# Designing a minibinder for an Alteribacter repeat protein

The target, a tetratrico peptide repeat group 5 domain-containing protein from Alteribacter: MNKTEALSLMDAGECEKAAEIFRKLTETEPVDAELQYYCASCLDACGVEREAAGYYEQAISLGLTGKNLEYAYVQLGSTYRTLGEYEKAREVLEKGRAIFPDNRAVQVFYAMTLYNMKEHHEAMKLLLNCLTEKTSDKDVLLYKKSLQFYAGRLDETWDE

The starting design, a 65-residue minibinder: SFRFFFSGDSIEALFLSLLEEILLSIYEDMMADDDDDDDGREKARFMDFLWREYRRMLSKYLSSQ

Predicted structure:
């Protein structure tokens, strides 16, 4: 059993089979940060979020680098959010924001976490800034002032 | 296109609409990236993850209506 086989199974939607292979690989090479990350990603795809969180944490602790580190911050934050552990999600995503300040996926999941924590105004403000900062979309730019105005008035007219 | 949820819709509906637009923008940026190494599969997996999480949040919203 090898990493390439497990990734192919994951891509084919066989996430339980892929996770079984990655668990065995991490037992054989317990200090391989990338294997920990792939195991976490597979378990996350299977909906085994508590176990996935442990493998994400281990991958980061072992010195995961590159694009997979960017992804791991987003994915771990989302995993804690799904588990309802919003303070842990916030902490992880704050670290990800500091290391990868231009990563918009990190910003999105930070906003989603703030929304879960009832910080709706700040969450909306973050999404609007994320949407408008690097876009040349004429429709978005045209509505930018209106969107920013309504973000400041979220509690006034948007009722359920 | 920015077509959702300004005429009296809930805060959650507006939030979901903004999320979708941002995820579409992220997808377009990833598609435009001409760094053509082995992590094209990594990008695809990550994008699948992003859309799955959006759909989970949307599903919770719809079931609460």
């Amino acid at each position: 059993m090898n990493k390439t086989e497990a990734l192919s199974l994951m891509d084919a939607g066989e996430c339980e089979k892929a996770a079984e292979i990655f668990r065995k690989l991490t037992e054989t090479e317990p200090v391989d940060a990338e294997l920990q990350y792939y195991c976490a990603s597979c378990l996350d795809a299977c909906g085994v979020e508590r176990e996935a969180a442990g493998y994400y944490e281990q991958a980061i602790s072992l010195g995961l680098t590159g694009k997979n580190l960017e992804y791991a911050y987003v994915q771990l934050g989302s995993t804690y959010r799904t588990l309802g552990e919003y303070e842990k999600a916030r902490e992880v995503l704050e670290k990800g924001r500091a290391i990868f300040p231009d990563n918009r996926a990190v910003q999105v999941f930070y906003a989603m976490t703030l929304y879960n924590m009832k910080e709706h105004h700040e969450a909306m403000k973050l999404l609007l800034n994320c949407l408008t900062e690097k876009t040349s979309d004429k429709d978005v730019l045209l509505y930018k002032k209106s969107l920013q105005f309504y973000a400041g008035r979220l509690d006034e007219t948007w009722d359920e | 296109s920015f077509r959702f949820f300004f005429s009296g819709d809930s805060i959650e509906a507006l939030f979901l609409s903004l999320l979708e637009e941002i995820l579409l923008s992220i997808y377009e940026d990833m598609m435009a990236d001409d760094d053509d190494d082995d992590d094209g599969r990594e990008k695809a997996r990550f994008m699948d993850f992003l859309w799955r999480e959006y759909r989970r949040m949307l599903s919770k919203y719809l079931s609460s209506q």

The site is mostly helical. The binder's second helix lies along a largely hydrophobic target surface that includes V108, M112, M124, L127 and L131. Its third helix crosses target Y71 and F109 and a polar area around S78. All structures and binding effects here are predicted, not measured.

Each trial mutates the parent sequence, the best binder so far, and is compared with it.

## The interface rim and the two main helices

Q: Give me a call on F2L/D39Y: keep, cut, or indifferent?

A: Indifferent; predicted binding is flat. Neither F2 nor L2 in the first helix holds a steady contact. Y39 gives up the aspartate's salt bridge to target K67, suggesting that this charge pair contributes little.

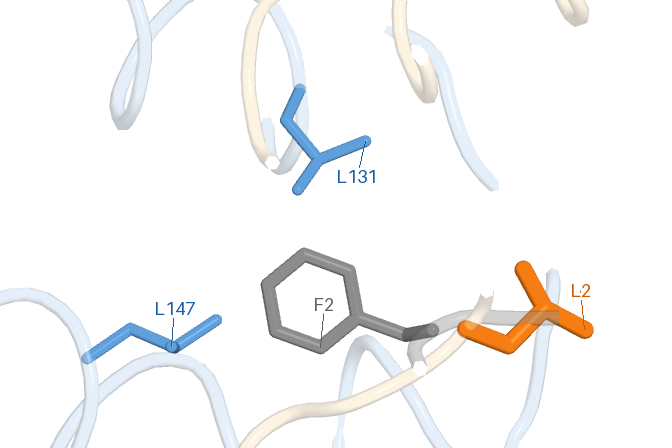
F2L near target L131 and L147, with the old side chain gray, the new one orange and target residues blue. Each close-up shows one of several predicted models, with close polar atoms joined by dashes; the description keeps to bonds found in a majority of the models.

Q: Is this binder improved by L50W/E53A?

A: It appears not; predicted binding is far worse. In the parent sequence, both third-helix residues touch target F109, and E53 also bonds to target S78 and R81. The mutant cannot be placed reliably, so its contacts are unknown. Tryptophan's bulk, the loss of polar bonds, or both could be responsible.

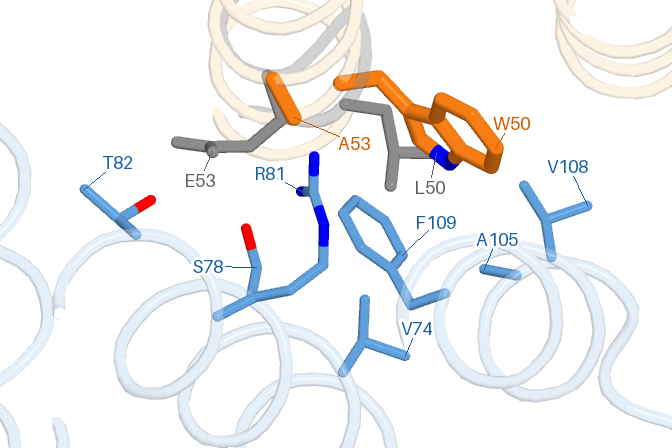
L50W/E53A among target S78, R81 and F109.

Q: After S10K/L19N, does the binder attach to the target better than before?

A: No, it is predicted to attach about as before. Loop position 10 loses only a glancing contact with target W158. N19 leaves target V108 and M112 for L127, while binder L23 picks up V108, perhaps compensating for the lost leucine.

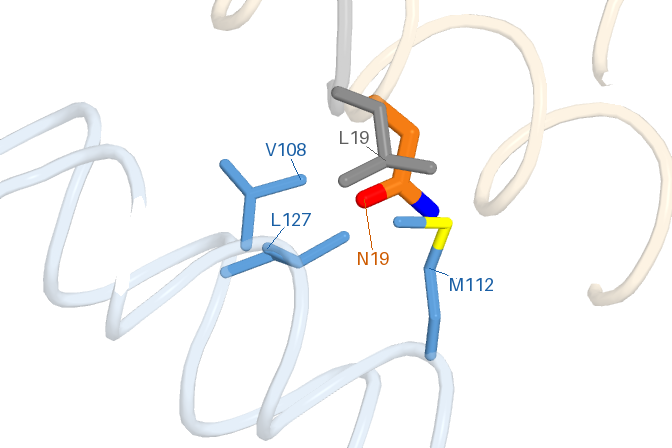
L19N with target V108, M112 and L127.

Q: What is the expected binding outcome of E42M/R45G?

A: Probably unchanged binding. M42 trades a hydrogen bond to target Y38 for broader packing against target M10, Y37, Y38, N68 and Y71. G45 gives up the arginine's contacts with target L7 and M10 and its salt bridge to D11. Gain and loss may cancel.

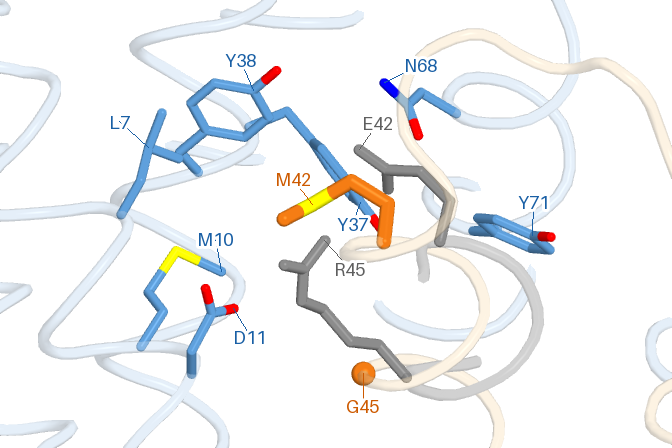
E42M/R45G beside target M10, D11, Y38 and Y71.

Q: Keep, cut, or indifferent: what is the call on E21L/E42A?

A: Keep; predicted binding improves, and this becomes the parent sequence. Position 21 still rests against target L131, now with a hydrophobic side chain that plausibly suits it better. A42 loses the hydrogen bond to target Y38 and only grazes Y71. Neither mutation can be credited alone.

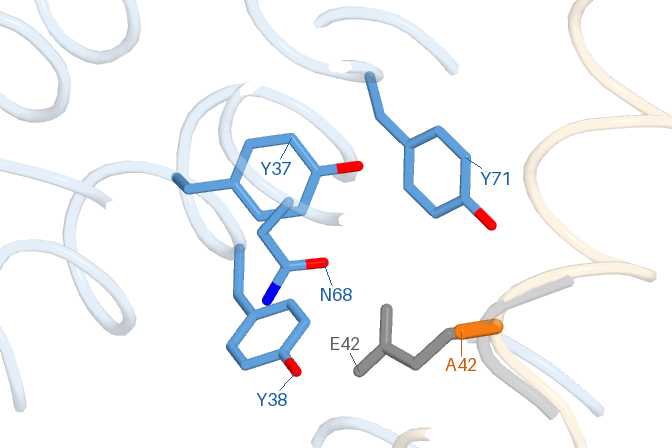
E42A near target Y38 and Y71.

## The second helix and its neighbors

Q: Is this binder improved by F15R/I26D?

A: It appears not; predicted binding worsens. F15 nestles among target A111, M112, Y115, A123, M124 and L127, but R15 retains only Y115, and the binder shifts. D26 swaps packing against target R104 and A105 for a salt bridge to R104. Putting a charge into F15's hydrophobic pocket is the likelier cost.

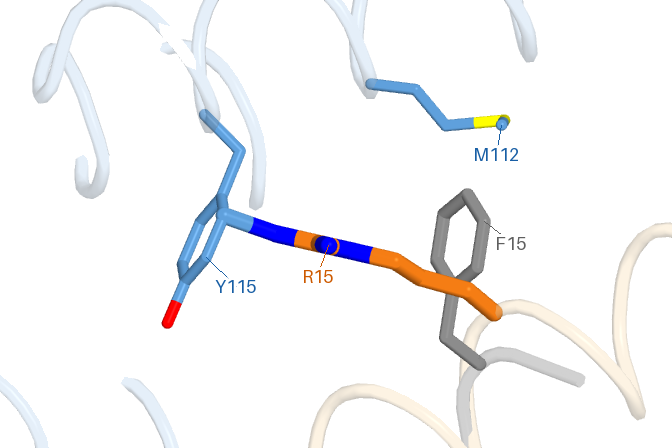
F15R with target M112 and Y115, the old binder overlaid on the new pose.

Q: Does the binder attach better after F4I/E12W?

A: No, it is predicted to attach less well. I4 loses the phenylalanine's contact with target W158, while W12 simply touches target Y115, as glutamate does. The third helix also loses contact with target A105 and Y115. Reduced packing may explain the decline.

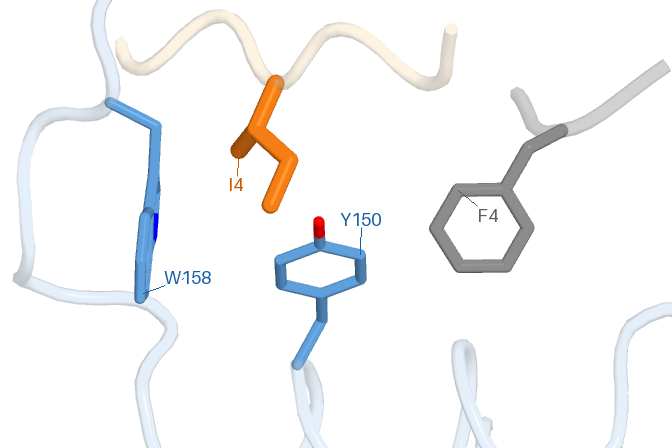
F4I near target Y150 and W158, the old binder overlaid on the new pose.

## The third helix and the polar patch

Q: What is the expected binding outcome of E53R/M57R?

A: Probably improved binding, so both mutations enter the parent sequence. E53 hydrogen-bonds to target S78 and touches F109. R53 retains these partners and adds a salt bridge to target D44, hydrogen bonds to T79 and the S78 backbone, and contact with T82. R57 keeps target M112 but loses Y115 and sits near the like-charged R81. The contacts point to R53, though this trial does not isolate it.

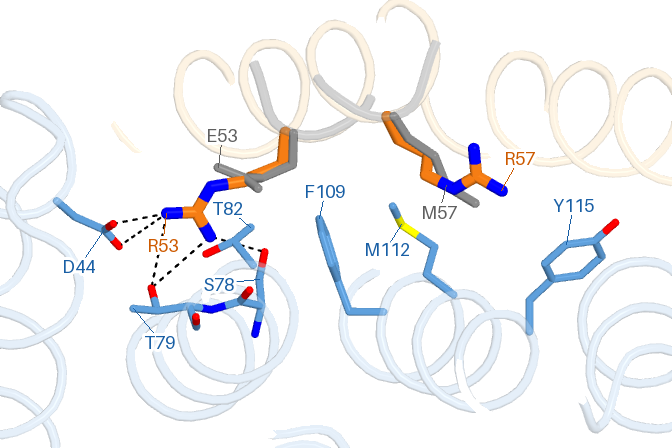
E53R/M57R with target D44, S78, T79, F109 and M112.

Q: Give me a call on R45N/R57M: keep, cut, or indifferent?

A: Cut; predicted binding worsens. N45 exchanges contact with target L7 and the D11 salt bridge for a hydrogen bond to target S41. M57 removes the charge near target R81 but only brushes M112. Either could be costly, although losing R45 is tolerated alongside E42M.

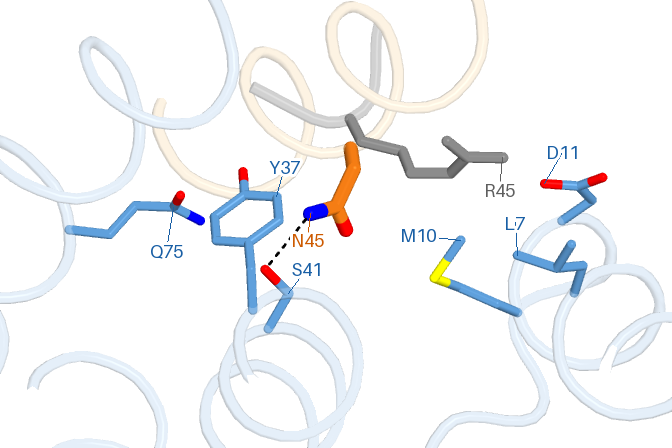
R45N with target L7, D11 and S41.

Q: Is this binder improved by S25Q/G40L/L50V?

A: It appears so; predicted binding improves, and all three join the parent sequence. Q25 keeps serine's hydrogen bond to target R104, and the smaller V50 keeps target F109 while losing A105. Position 40 has no steady contact either way, though leucine may stabilize the helix better than glycine. Binder L23 and F49 gain target V108 and D44 respectively, while binder R41 loses its salt bridge to target D11. No single cause stands out.

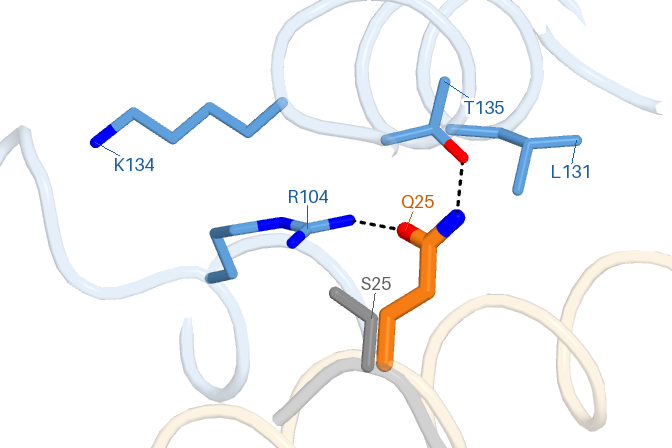
S25Q near target R104 and L131.

Q: After F46M/R57M, does the binder attach better than before?

A: No, it is predicted to attach less well. M46 retains target Y71, V74 and Q75 but loses A105, suggesting that a flexible chain fills this space less well than a ring. M57 still touches target M112, without the charge. R57M now features in a second setback, so it may share the blame.

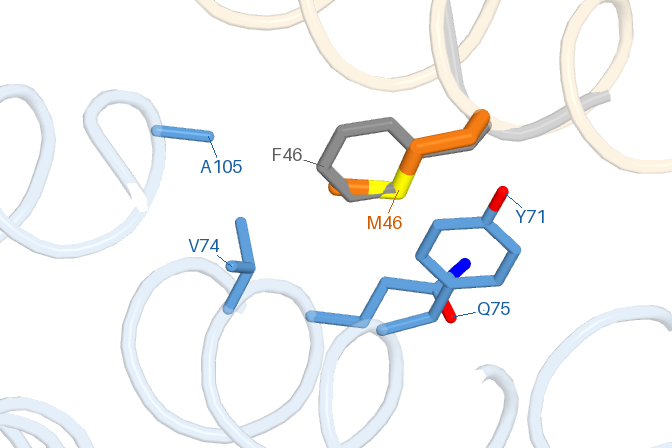
F46M among target Y71, V74, Q75 and A105.

Q: What is the expected binding outcome of F46V/R56D?

A: Probably diminished binding. Of the phenylalanine's partners, the short V46 reaches only target Y71, again suggesting that this pocket favors a large side chain. D56 also forfeits the arginine's salt bridge to target E49.

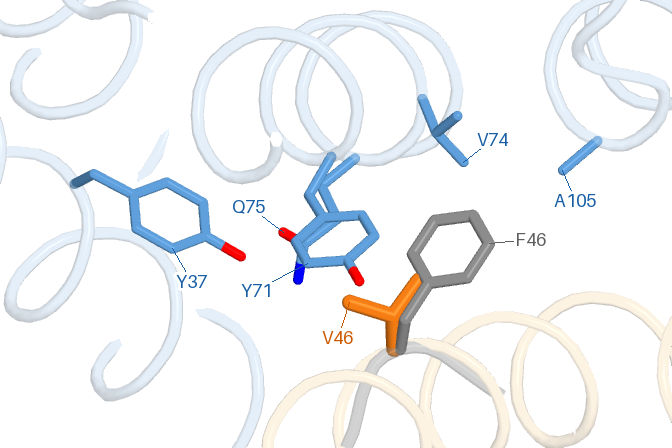
F46V with target Y71, V74, Q75 and A105.

Q: Keep, cut, or indifferent: what is the call on D9N/R53K?

A: Cut; predicted binding is far worse. Loop position 9 has no steady contact before or after. K53 forms salt bridges to target D44 and E49 and a backbone hydrogen bond to R81, but loses the bonds to S78 and T79. Positive charge alone seems insufficient: arginine's broad guanidinium group can bridge partners that lysine's single amine cannot.

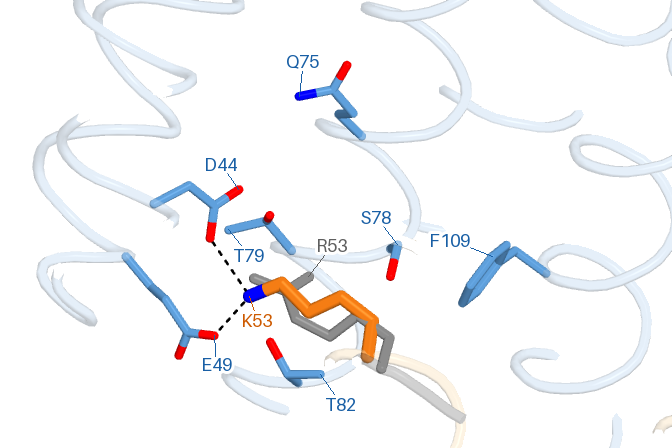
R53K with target D44, E49, S78 and T79.

Q: Is this binder improved by K43Y/R53H?

A: It appears not; predicted binding falls sharply. Y43 settles against target Y71, which lysine only skims. H53 hydrogen-bonds to target D44, S78 and T82 but lacks the salt bridge and the bond to T79. Shorter and mostly uncharged, histidine is probably a poor substitute here.

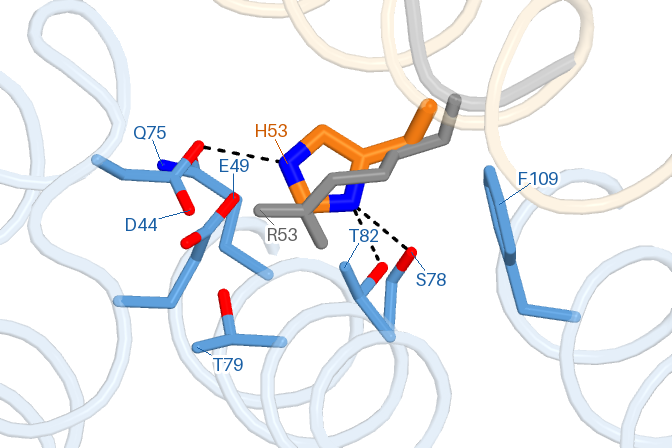
R53H with target D44, S78, T79 and T82.

## The loop and the polar contacts

Q: Does the binder attach better after D9G/E28D?

A: No, it is predicted to attach about as before. Neither position holds a steady target contact in either form. This tolerance at position 9 supports R53K as the cause of the D9N/R53K decline.

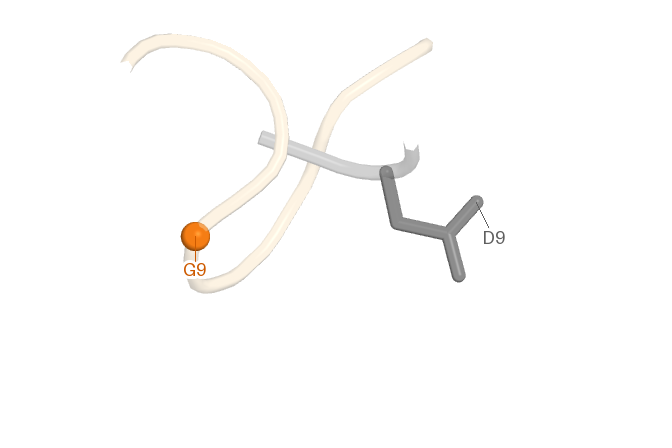
D9G, with the old binder overlaid on the new pose and no target residue close enough to draw.

Q: What is the expected binding outcome of Q25D/R56E?

A: Probably unchanged binding. D25 turns the hydrogen bond with target R104 into a salt bridge. E56 loses its bridge to target E49, which binder R53 picks up. These may offset each other, or R56 may matter little, which would implicate F46V in the earlier F46V/R56D loss.

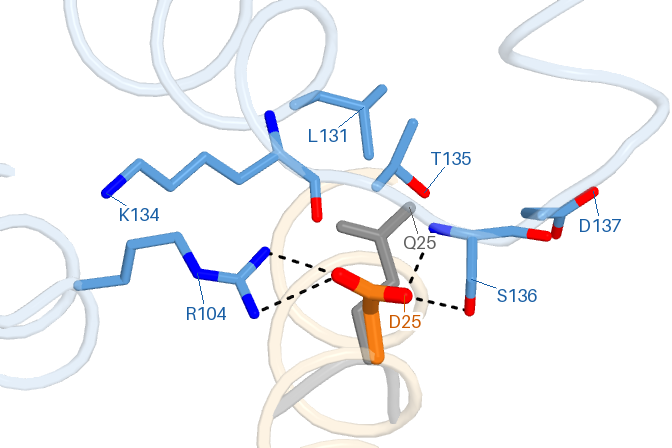
Q25D near target R104 and K134.

Q: Give me a call on E12Q/R53M: keep, cut, or indifferent?

A: Cut; predicted binding is far worse. Q12 makes only slight contact with target Y115, where glutamate rests against it. M53 still touches target D44 and F109, but its nonpolar chain makes none of arginine's polar bonds, probably the main loss.

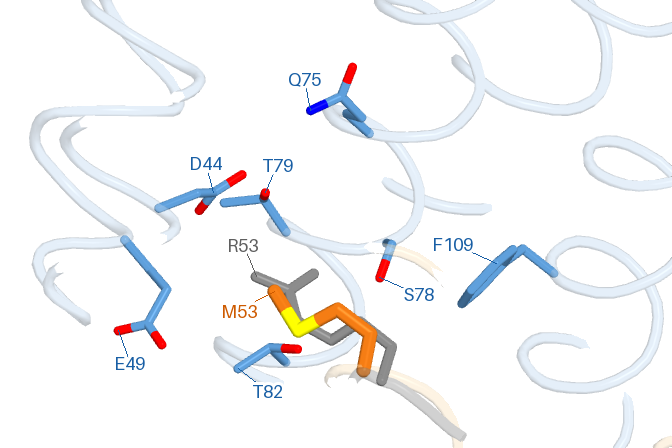
R53M with target D44, S78, T79 and F109.

## The whole interface

The best design carries E21L/S25Q/G40L/E42A/L50V/E53R/M57R. It is predicted to bind far better than the start, with a confidently modelled interface.

Its sequence: SFRFFFSGDSIEALFLSLLELILLQIYEDMMADDDDDDDLRAKARFMDFVWRRYRRRLSKYLSSQ

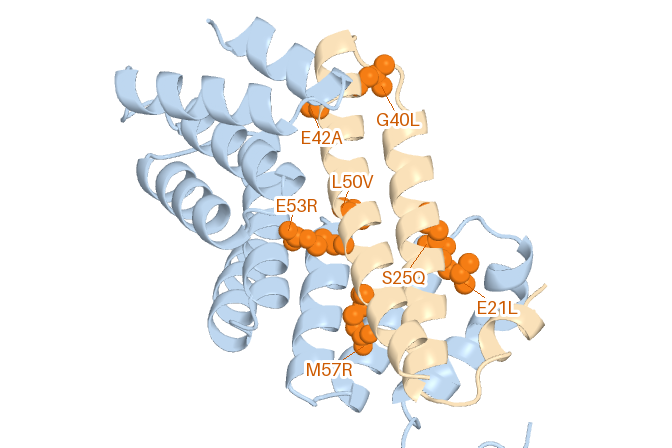
The final complex, with the target pale blue, the binder pale orange and side chains that differ from the start shown as orange spheres.

The predictions most strongly favor arginine at binder position 53, linking target D44, S78 and T79 while lying against F109. Designs with lysine, histidine or methionine there all fare far worse, though each carries another mutation.

They also favor phenylalanine at binder position 15, in the pocket around target M112 and L127, and at 46, between target Y71 and A105. Binder L18, L21 and I22 extend the hydrophobic face toward target L131. Position 25 accepts a hydrogen-bonding or acidic partner for target R104, and valine at 50 and arginine at 57 are worth retaining on less direct evidence.

The predictions argue against a charge at 15, smaller side chains at 46, and combining tryptophan at 50 with alanine at 53. Outlying salt bridges, such as those from binder positions 39 and 56, appear more expendable.